The binder covers a mixed surface on the cell wall synthesis protein Wag31 from Nonomuraea. A helical face of phenylalanines and alanines lies in the middle, bordered by the target's N-terminal tail, a loop and a helix rich in acidic residues.

Target sequence: MNRFPRVMGMRSGYDPAEVDALIERIESTLGRGSHTMQPVTADEVRGATFRARRGGYQETAVDFALEAFVVALETQAKRPIRLALAEPTGEMLREEWFETQAARVERVAFRTGRMGTGYNEDEVDAFLDRIVATLRGTTDYPLTAKEVREAAFSTVLLRSGYLIADVDAFLADIAEVLDQRH

The binder is a 63-residue minibinder with two helices joined by a loop.

Starting sequence: SNMTLAELEKKARKLKRKVFQYFNKYIENLGSGEGEKAWAEFLKYVAQYKVTKAQIEEKKRQQ

All structures and binding effects described here come from computation, not from experiment. Each step makes one or more swaps in the parent, meaning the best design so far, and is judged against it.

The first step is R17E, in the binder's first helix, where Arg17 rests against target Leu128 and forms a salt bridge with target Asp129. The result is a predicted loss. Glu17 makes a hydrogen bond to target Tyr162 but sits close to target Asp125, and repulsion between the acids probably outweighs the new bond. The starting design remains the parent.

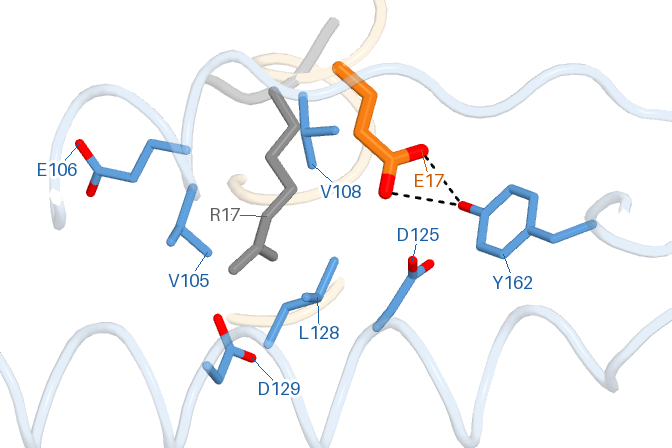
R17E near target Asp125, Leu128, Asp129 and Tyr162, with the old side chain in gray, the new one in orange and target residues in blue. The close-ups each come from a single predicted structure, whose polar contacts are dashed; the discussion ignores those that don't recur across predictions.

F23Y adds a hydroxyl to a first-helix ring that lies on target Ala65, Ala68 and Phe69. This design is predicted to bind far worse, and the swap is dropped. The binder cannot be placed reliably, so there are no new contacts to inspect. A plausible cause is that this nonpolar patch offers the hydroxyl neither room nor a hydrogen-bond partner.

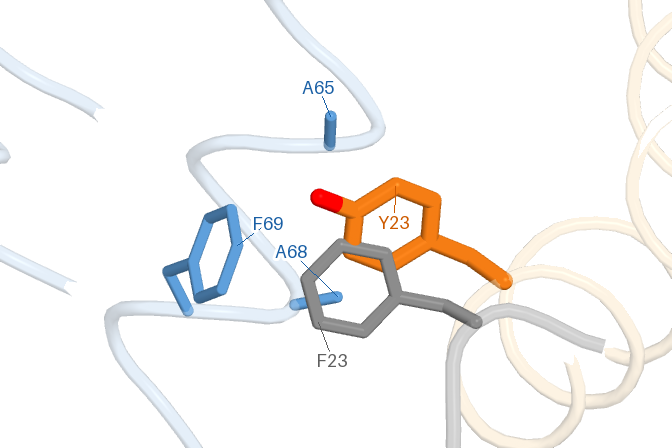
F23Y beside target Ala65, Ala68 and Phe69.

The next step combines F23Y with E28Q, W39Y and L43V. Binder Glu28 only grazes target Arg111. On the second helix, Trp39 lies against target Arg3 and Phe4 and bonds to the Arg3 backbone, while Leu43 touches target Pro5. A large loss is predicted, again without a dependable model of the complex. F23Y did as much alone, so little can be learned about its companions, and none is kept.

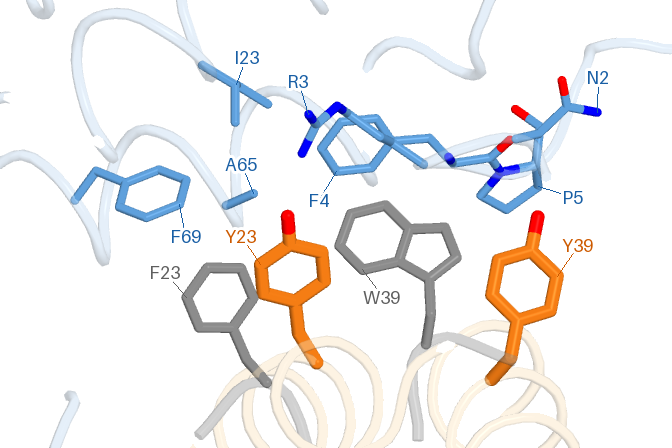
F23Y and W39Y with target Arg3, Phe4, Pro5, Ala65 and Phe69.

F20Y puts a hydroxyl on another first-helix ring, one that contacts target Phe64, Glu67, Ala68 and Arg107. It brings a large predicted gain, and this design becomes the parent. Tyr20 itself keeps only the contact with Arg107. Elsewhere, binder Tyr26 settles against target Glu27 and Phe69, and binder Trp39 also reaches Phe69, while binder Lys16, Phe23 and Leu43 let go of target Phe64, Ala65 and Pro5, respectively. The benefit may come from a better seating around Phe69, since no bond to the hydroxyl accounts for it.

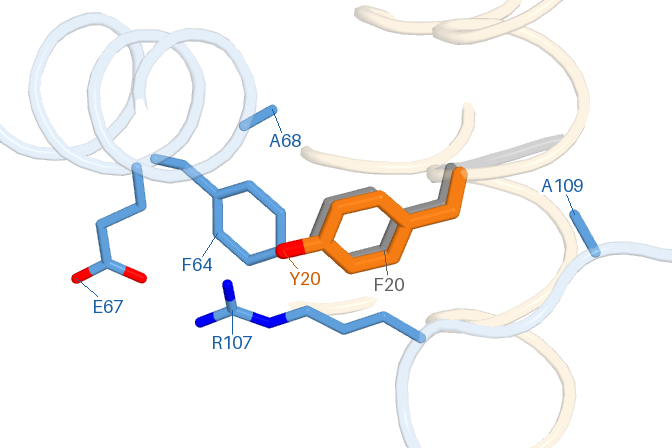
F20Y among target Phe64, Glu67, Ala68, Arg107 and Ala109.

W39D replaces the binder tryptophan that now touches target Phe4 and Phe69 and bonds to the backbone of target Arg3. The swap is predicted to be harmless, though no improvement, and is not kept. Asp39 forms a salt bridge with Arg3, and binder Lys16 and Tyr20 pick up target Phe64. These contacts may make up for the aromatic packing that is lost, including that of binder Tyr26 on Phe69.

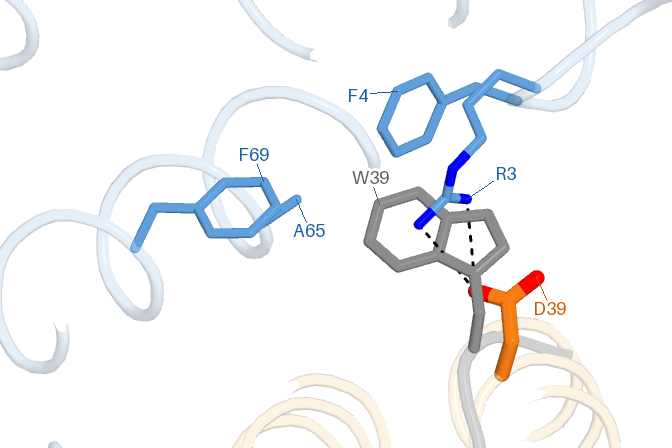
W39D with target Arg3, Phe4, Ala65 and Phe69.

R13Q, V19I, F23Y and I27K come together along the first helix. In the parent, Arg13 pairs with target Asp129, Val19 touches target Phe64, Phe23 covers target Ala68 and Phe69, and Ile27 also meets Phe69. The set is predicted to be very harmful and is discarded. No trustworthy placement emerges, as in both earlier designs with Tyr23. That residue is the leading suspect, although a lysine charge next to Phe69 could add to the damage.

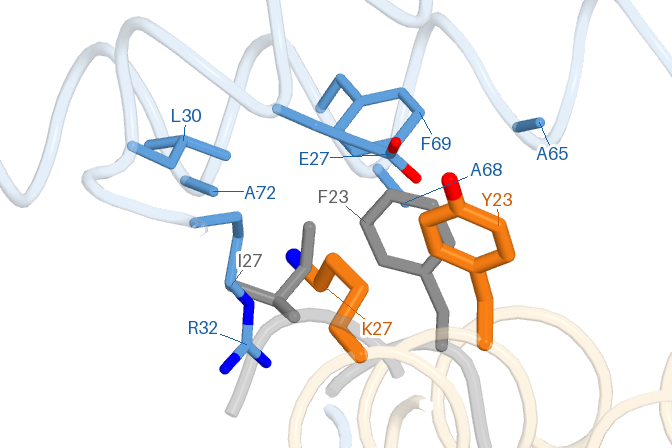
F23Y and I27K near target Glu27, Leu30, Ala68 and Phe69.

F42V shrinks a second-helix residue that sits against target Ala65. The predicted loss is large, so Phe42 stays. Val42 makes no lasting contact with the target, and binder Trp39 comes away from target Phe69. Alanine barely projects from a helix, so it probably takes a big side chain to reach it, and the ring may also support the nearby tryptophan.

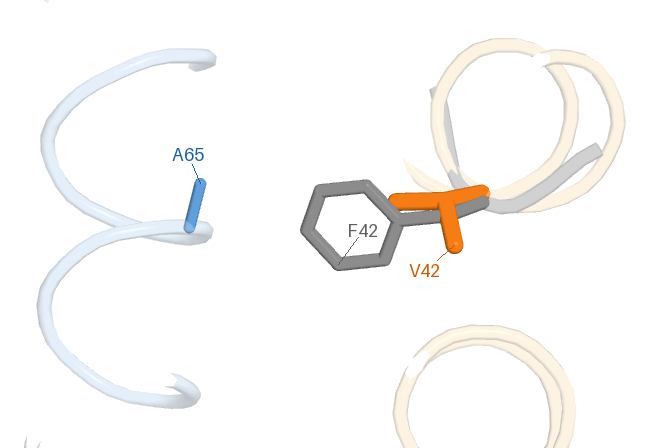
F42V opposite target Ala65.

V19A, Y20L, K50L and V51E change both helices at once. Binder Val19 touches target Phe64, Tyr20 leans on target Arg107, Lys50 meets target Thr60, and Val51 has no regular partner on the target. The design is predicted to bind far better and becomes the parent, with all four swaps carried forward. Ala19 and Leu50 keep the old contacts, Leu20 reaches Phe64 as well as Arg107, and Glu51 stays out of the interface. Binder Lys16 gains Phe64, and binder Val46 gains target Ala61. Smaller side chains at 19 and 20 may let the helices close around Phe64, but no single swap can be credited.

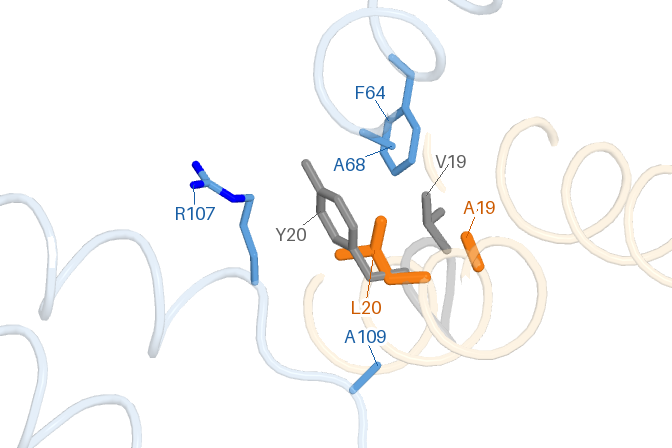
Y20L and V19A with target Phe64, Ala68, Arg107 and Ala109.

R13Y removes the charge from a binder residue that lies against target Asp129 and forms a salt bridge with it. Predicted binding is about the same, and the parent stands. Tyr13 still rests on Asp129, which suggests that the bridge adds little or that the ring's packing replaces it.

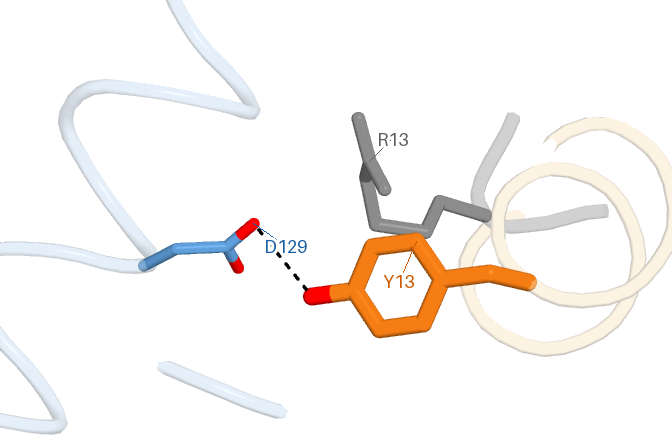
R13Y next to target Asp129.

Another combination makes A19I, L30S, W39F and K59R. Binder Ala19 touches target Phe64, and Leu30 in the binder's loop lies on target Glu27 and the target's own Leu30. Trp39 engages target Arg3, Phe4 and Phe69, while Lys59 has no stable contact. Together the swaps are predicted to be harmful, and they are dropped. Ile19 holds Phe64, but binder Leu20 loses it, and Ser30 only brushes target Arg32. Phe39 lies along the target's tail without the backbone bond or the Phe69 contact. Thinner nonpolar packing may be responsible, despite new salt bridges from binder Lys16 and Lys18, though the blame cannot be divided among the swaps.

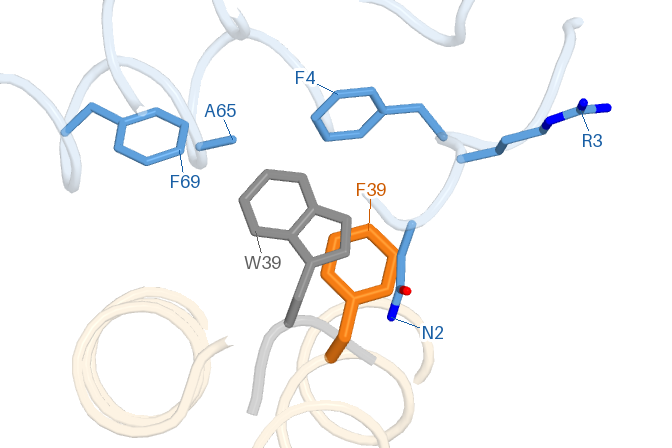
W39F with target Asn2, Arg3, Phe4 and Phe69.

R17N returns to binder Arg17, which in this parent bonds to the backbone of target Val108, touches target Leu128 and pairs with target Asp125. The swap is predicted to be neutral and is not adopted. Asn17 has no persistent target contact, so the contacts do not explain why the change costs so little. Taken with R17E, made on an earlier parent, it suggests that avoiding a negative charge here matters more than keeping arginine.

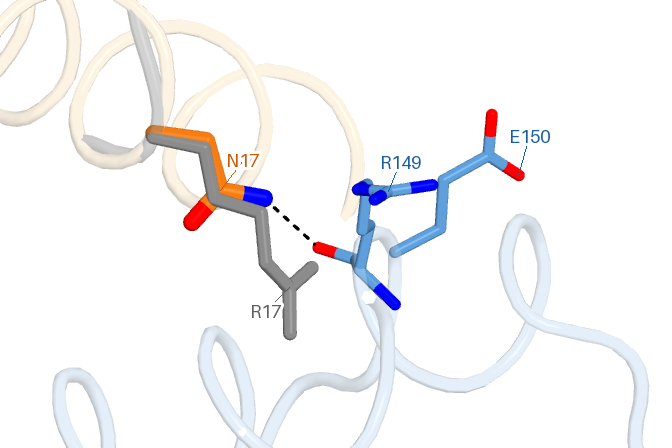
R17N, with the old binder laid onto the new pose and target Arg149 and Glu150 drawn.

L30H changes only the binder's loop leucine, which rests on target Glu27 and Leu30. This variant is predicted to bind worse, and leucine is retained. His30 makes a hydrogen bond to Glu27 and touches target Arg32, but it leaves the target's leucine, and binder Tyr26 loses target Phe69. The new polar contacts seem a poor trade for that nonpolar packing.

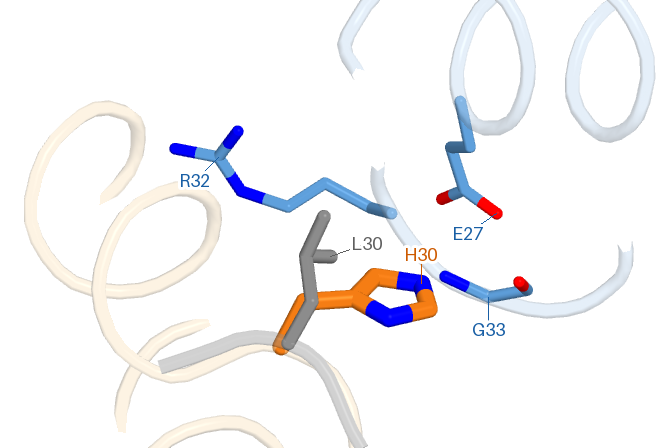
L30H near target Glu27, Arg32 and Gly33, with the old binder laid onto the new pose.

F23L, N24D, L30F and L43E follow as a group. In the parent, Phe23 covers target Ala68 and Phe69, Asn24 skims target Ala109, Leu30 meets target Glu27 and Leu30, and Leu43 touches target Phe4. The outcome is a large predicted loss, and the parent is unchanged. The new contacts hardly explain its size: Leu23 keeps the same partners, Asp24 forms a salt bridge with target Arg107, and Phe30 spreads onto target Gly31 and Arg32. However, Glu43 gives up Phe4, and binder Tyr26 slips off Phe69. Poorer cover of these target rings is one possible cause.

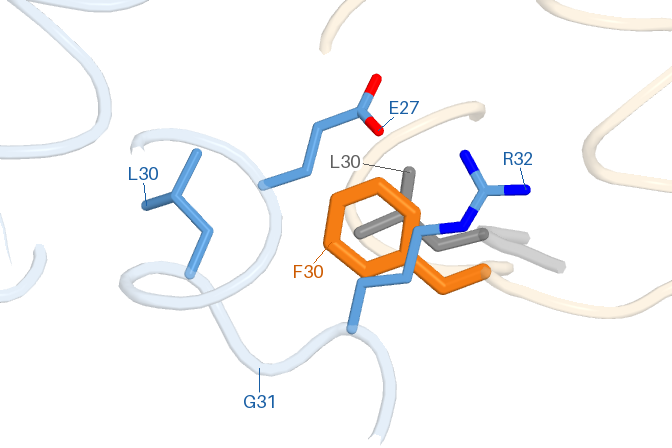
L30F against target Glu27, Leu30, Gly31 and Arg32.

R13K, L20Y, F23L and Y26R all fall on the first helix. Arg13 pairs with target Asp129, Leu20 touches target Phe64 and Arg107, and Phe23 and Tyr26 share target Phe69, with Tyr26 also bonding to target Glu27. A loss is predicted, so the set is left behind. Lys13 keeps the salt bridge, Tyr20 makes broad contact, and Leu23 retains the old partners. Arg26 pairs with Glu27 but leaves Phe69 and approaches the positive charge of target Arg3. That repulsion or the smaller residue at 23 could be at fault, but neither is tested alone.

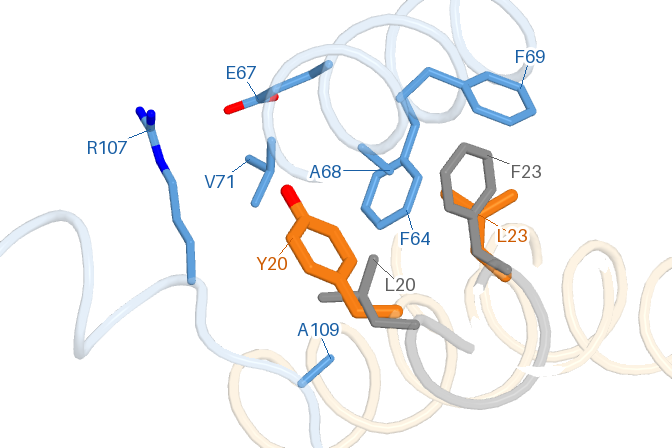
L20Y and F23L with target Phe64, Ala68, Phe69, Val71 and Arg107.

Y49I exchanges a second-helix ring that lies against target Phe64 for a branched aliphatic side chain. It is predicted to be harmful, and Tyr49 stays. Ile49 still touches Phe64, so the contacts alone give no explanation. The broader aromatic surface of tyrosine may simply fit the target's ring better.

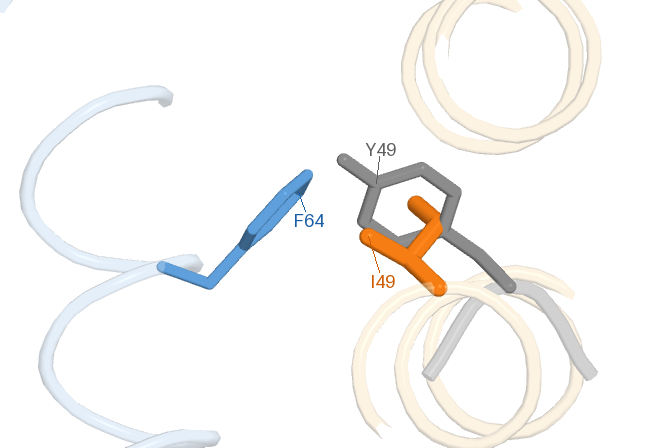
Y49I beside target Phe64.

Q21K alters a first-helix glutamine that touches target Ala109 and bonds to the backbone of target Phe110. Predicted binding hardly moves, and the parent is kept. Lys21 gives up those contacts and lies against target Thr112, so this target loop appears to accept a long polar side chain in more than one way.

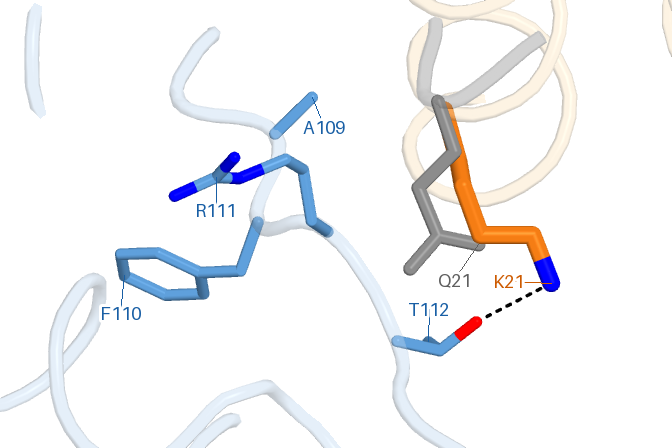
Q21K along target Ala109, Phe110, Arg111 and Thr112.

I27T puts a smaller, more polar residue near the end of the first helix, where Ile27 contacts target Phe69. This gives a predicted loss and is not carried forward. Thr27 no longer reaches Phe69 and makes only glancing contact with target Leu30, which probably leaves the edge of the nonpolar patch less well covered.

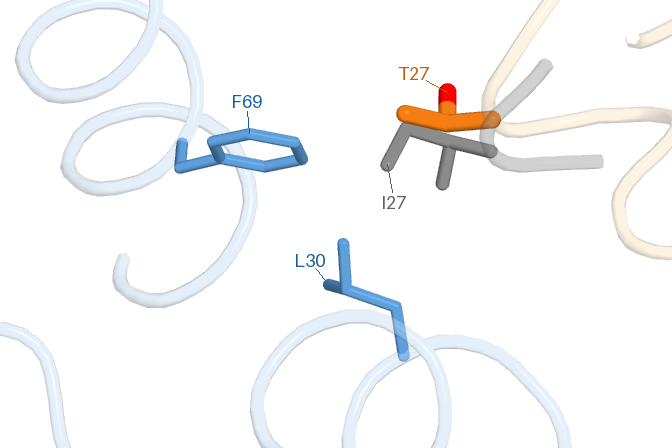
I27T with target Leu30 and Phe69.

R13K, now on its own, changes the binder arginine paired with target Asp129 while preserving its charge. The swap is predicted to be harmless, with no gain to displace the parent. Lys13 keeps both the packing and the salt bridge. Since tyrosine fares similarly, this position seems tolerant.

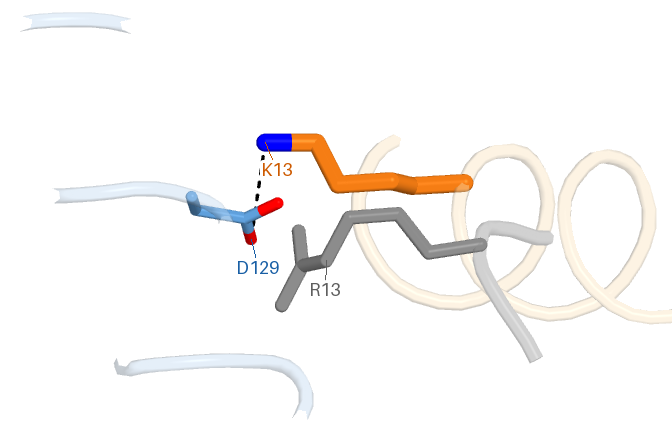
R13K next to target Asp129.

The best design overall is the one from the eighth step, which is predicted to bind far better than the start and has a confidently modelled interface. It differs from the start by V19A, F20L, K50L and V51E, with position 20 passing through tyrosine on the way.

Final sequence: SNMTLAELEKKARKLKRKALQYFNKYIENLGSGEGEKAWAEFLKYVAQYLETKAQIEEKKRQQ

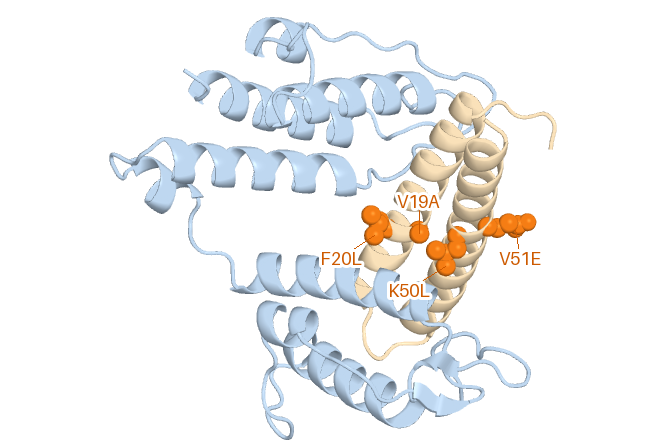
The whole final complex, with the target in pale blue, the binder in pale orange and the side chains that differ from the start as orange spheres.

The predictions favor a binder that covers the target's Phe64, Ala65, Ala68 and Phe69 with closely fitting nonpolar side chains. The strongest evidence is for phenylalanine at binder positions 23 and 42, followed by Ile27, Leu30 and Tyr49. Binder Tyr26 links target Glu27 and Phe69, although its value is never isolated. Ala19, Leu20, Leu50 and Glu51 are favored as a set, and in the starting background tyrosine is much preferred to phenylalanine at 20.

There is more freedom around the rim, where binder position 13 accepts lysine or tyrosine, 17 asparagine, 21 lysine and 39 aspartate, each singly and with little predicted change. The predictions argue against a hydroxyl on the ring at 23, an acid at 17 facing the target's aspartates, and smaller or more polar replacements at 27, 30, 42 and 49. Added salt bridges and hydrogen bonds appear in several designs predicted to bind worse, so they are an unreliable substitute for nonpolar packing on this target.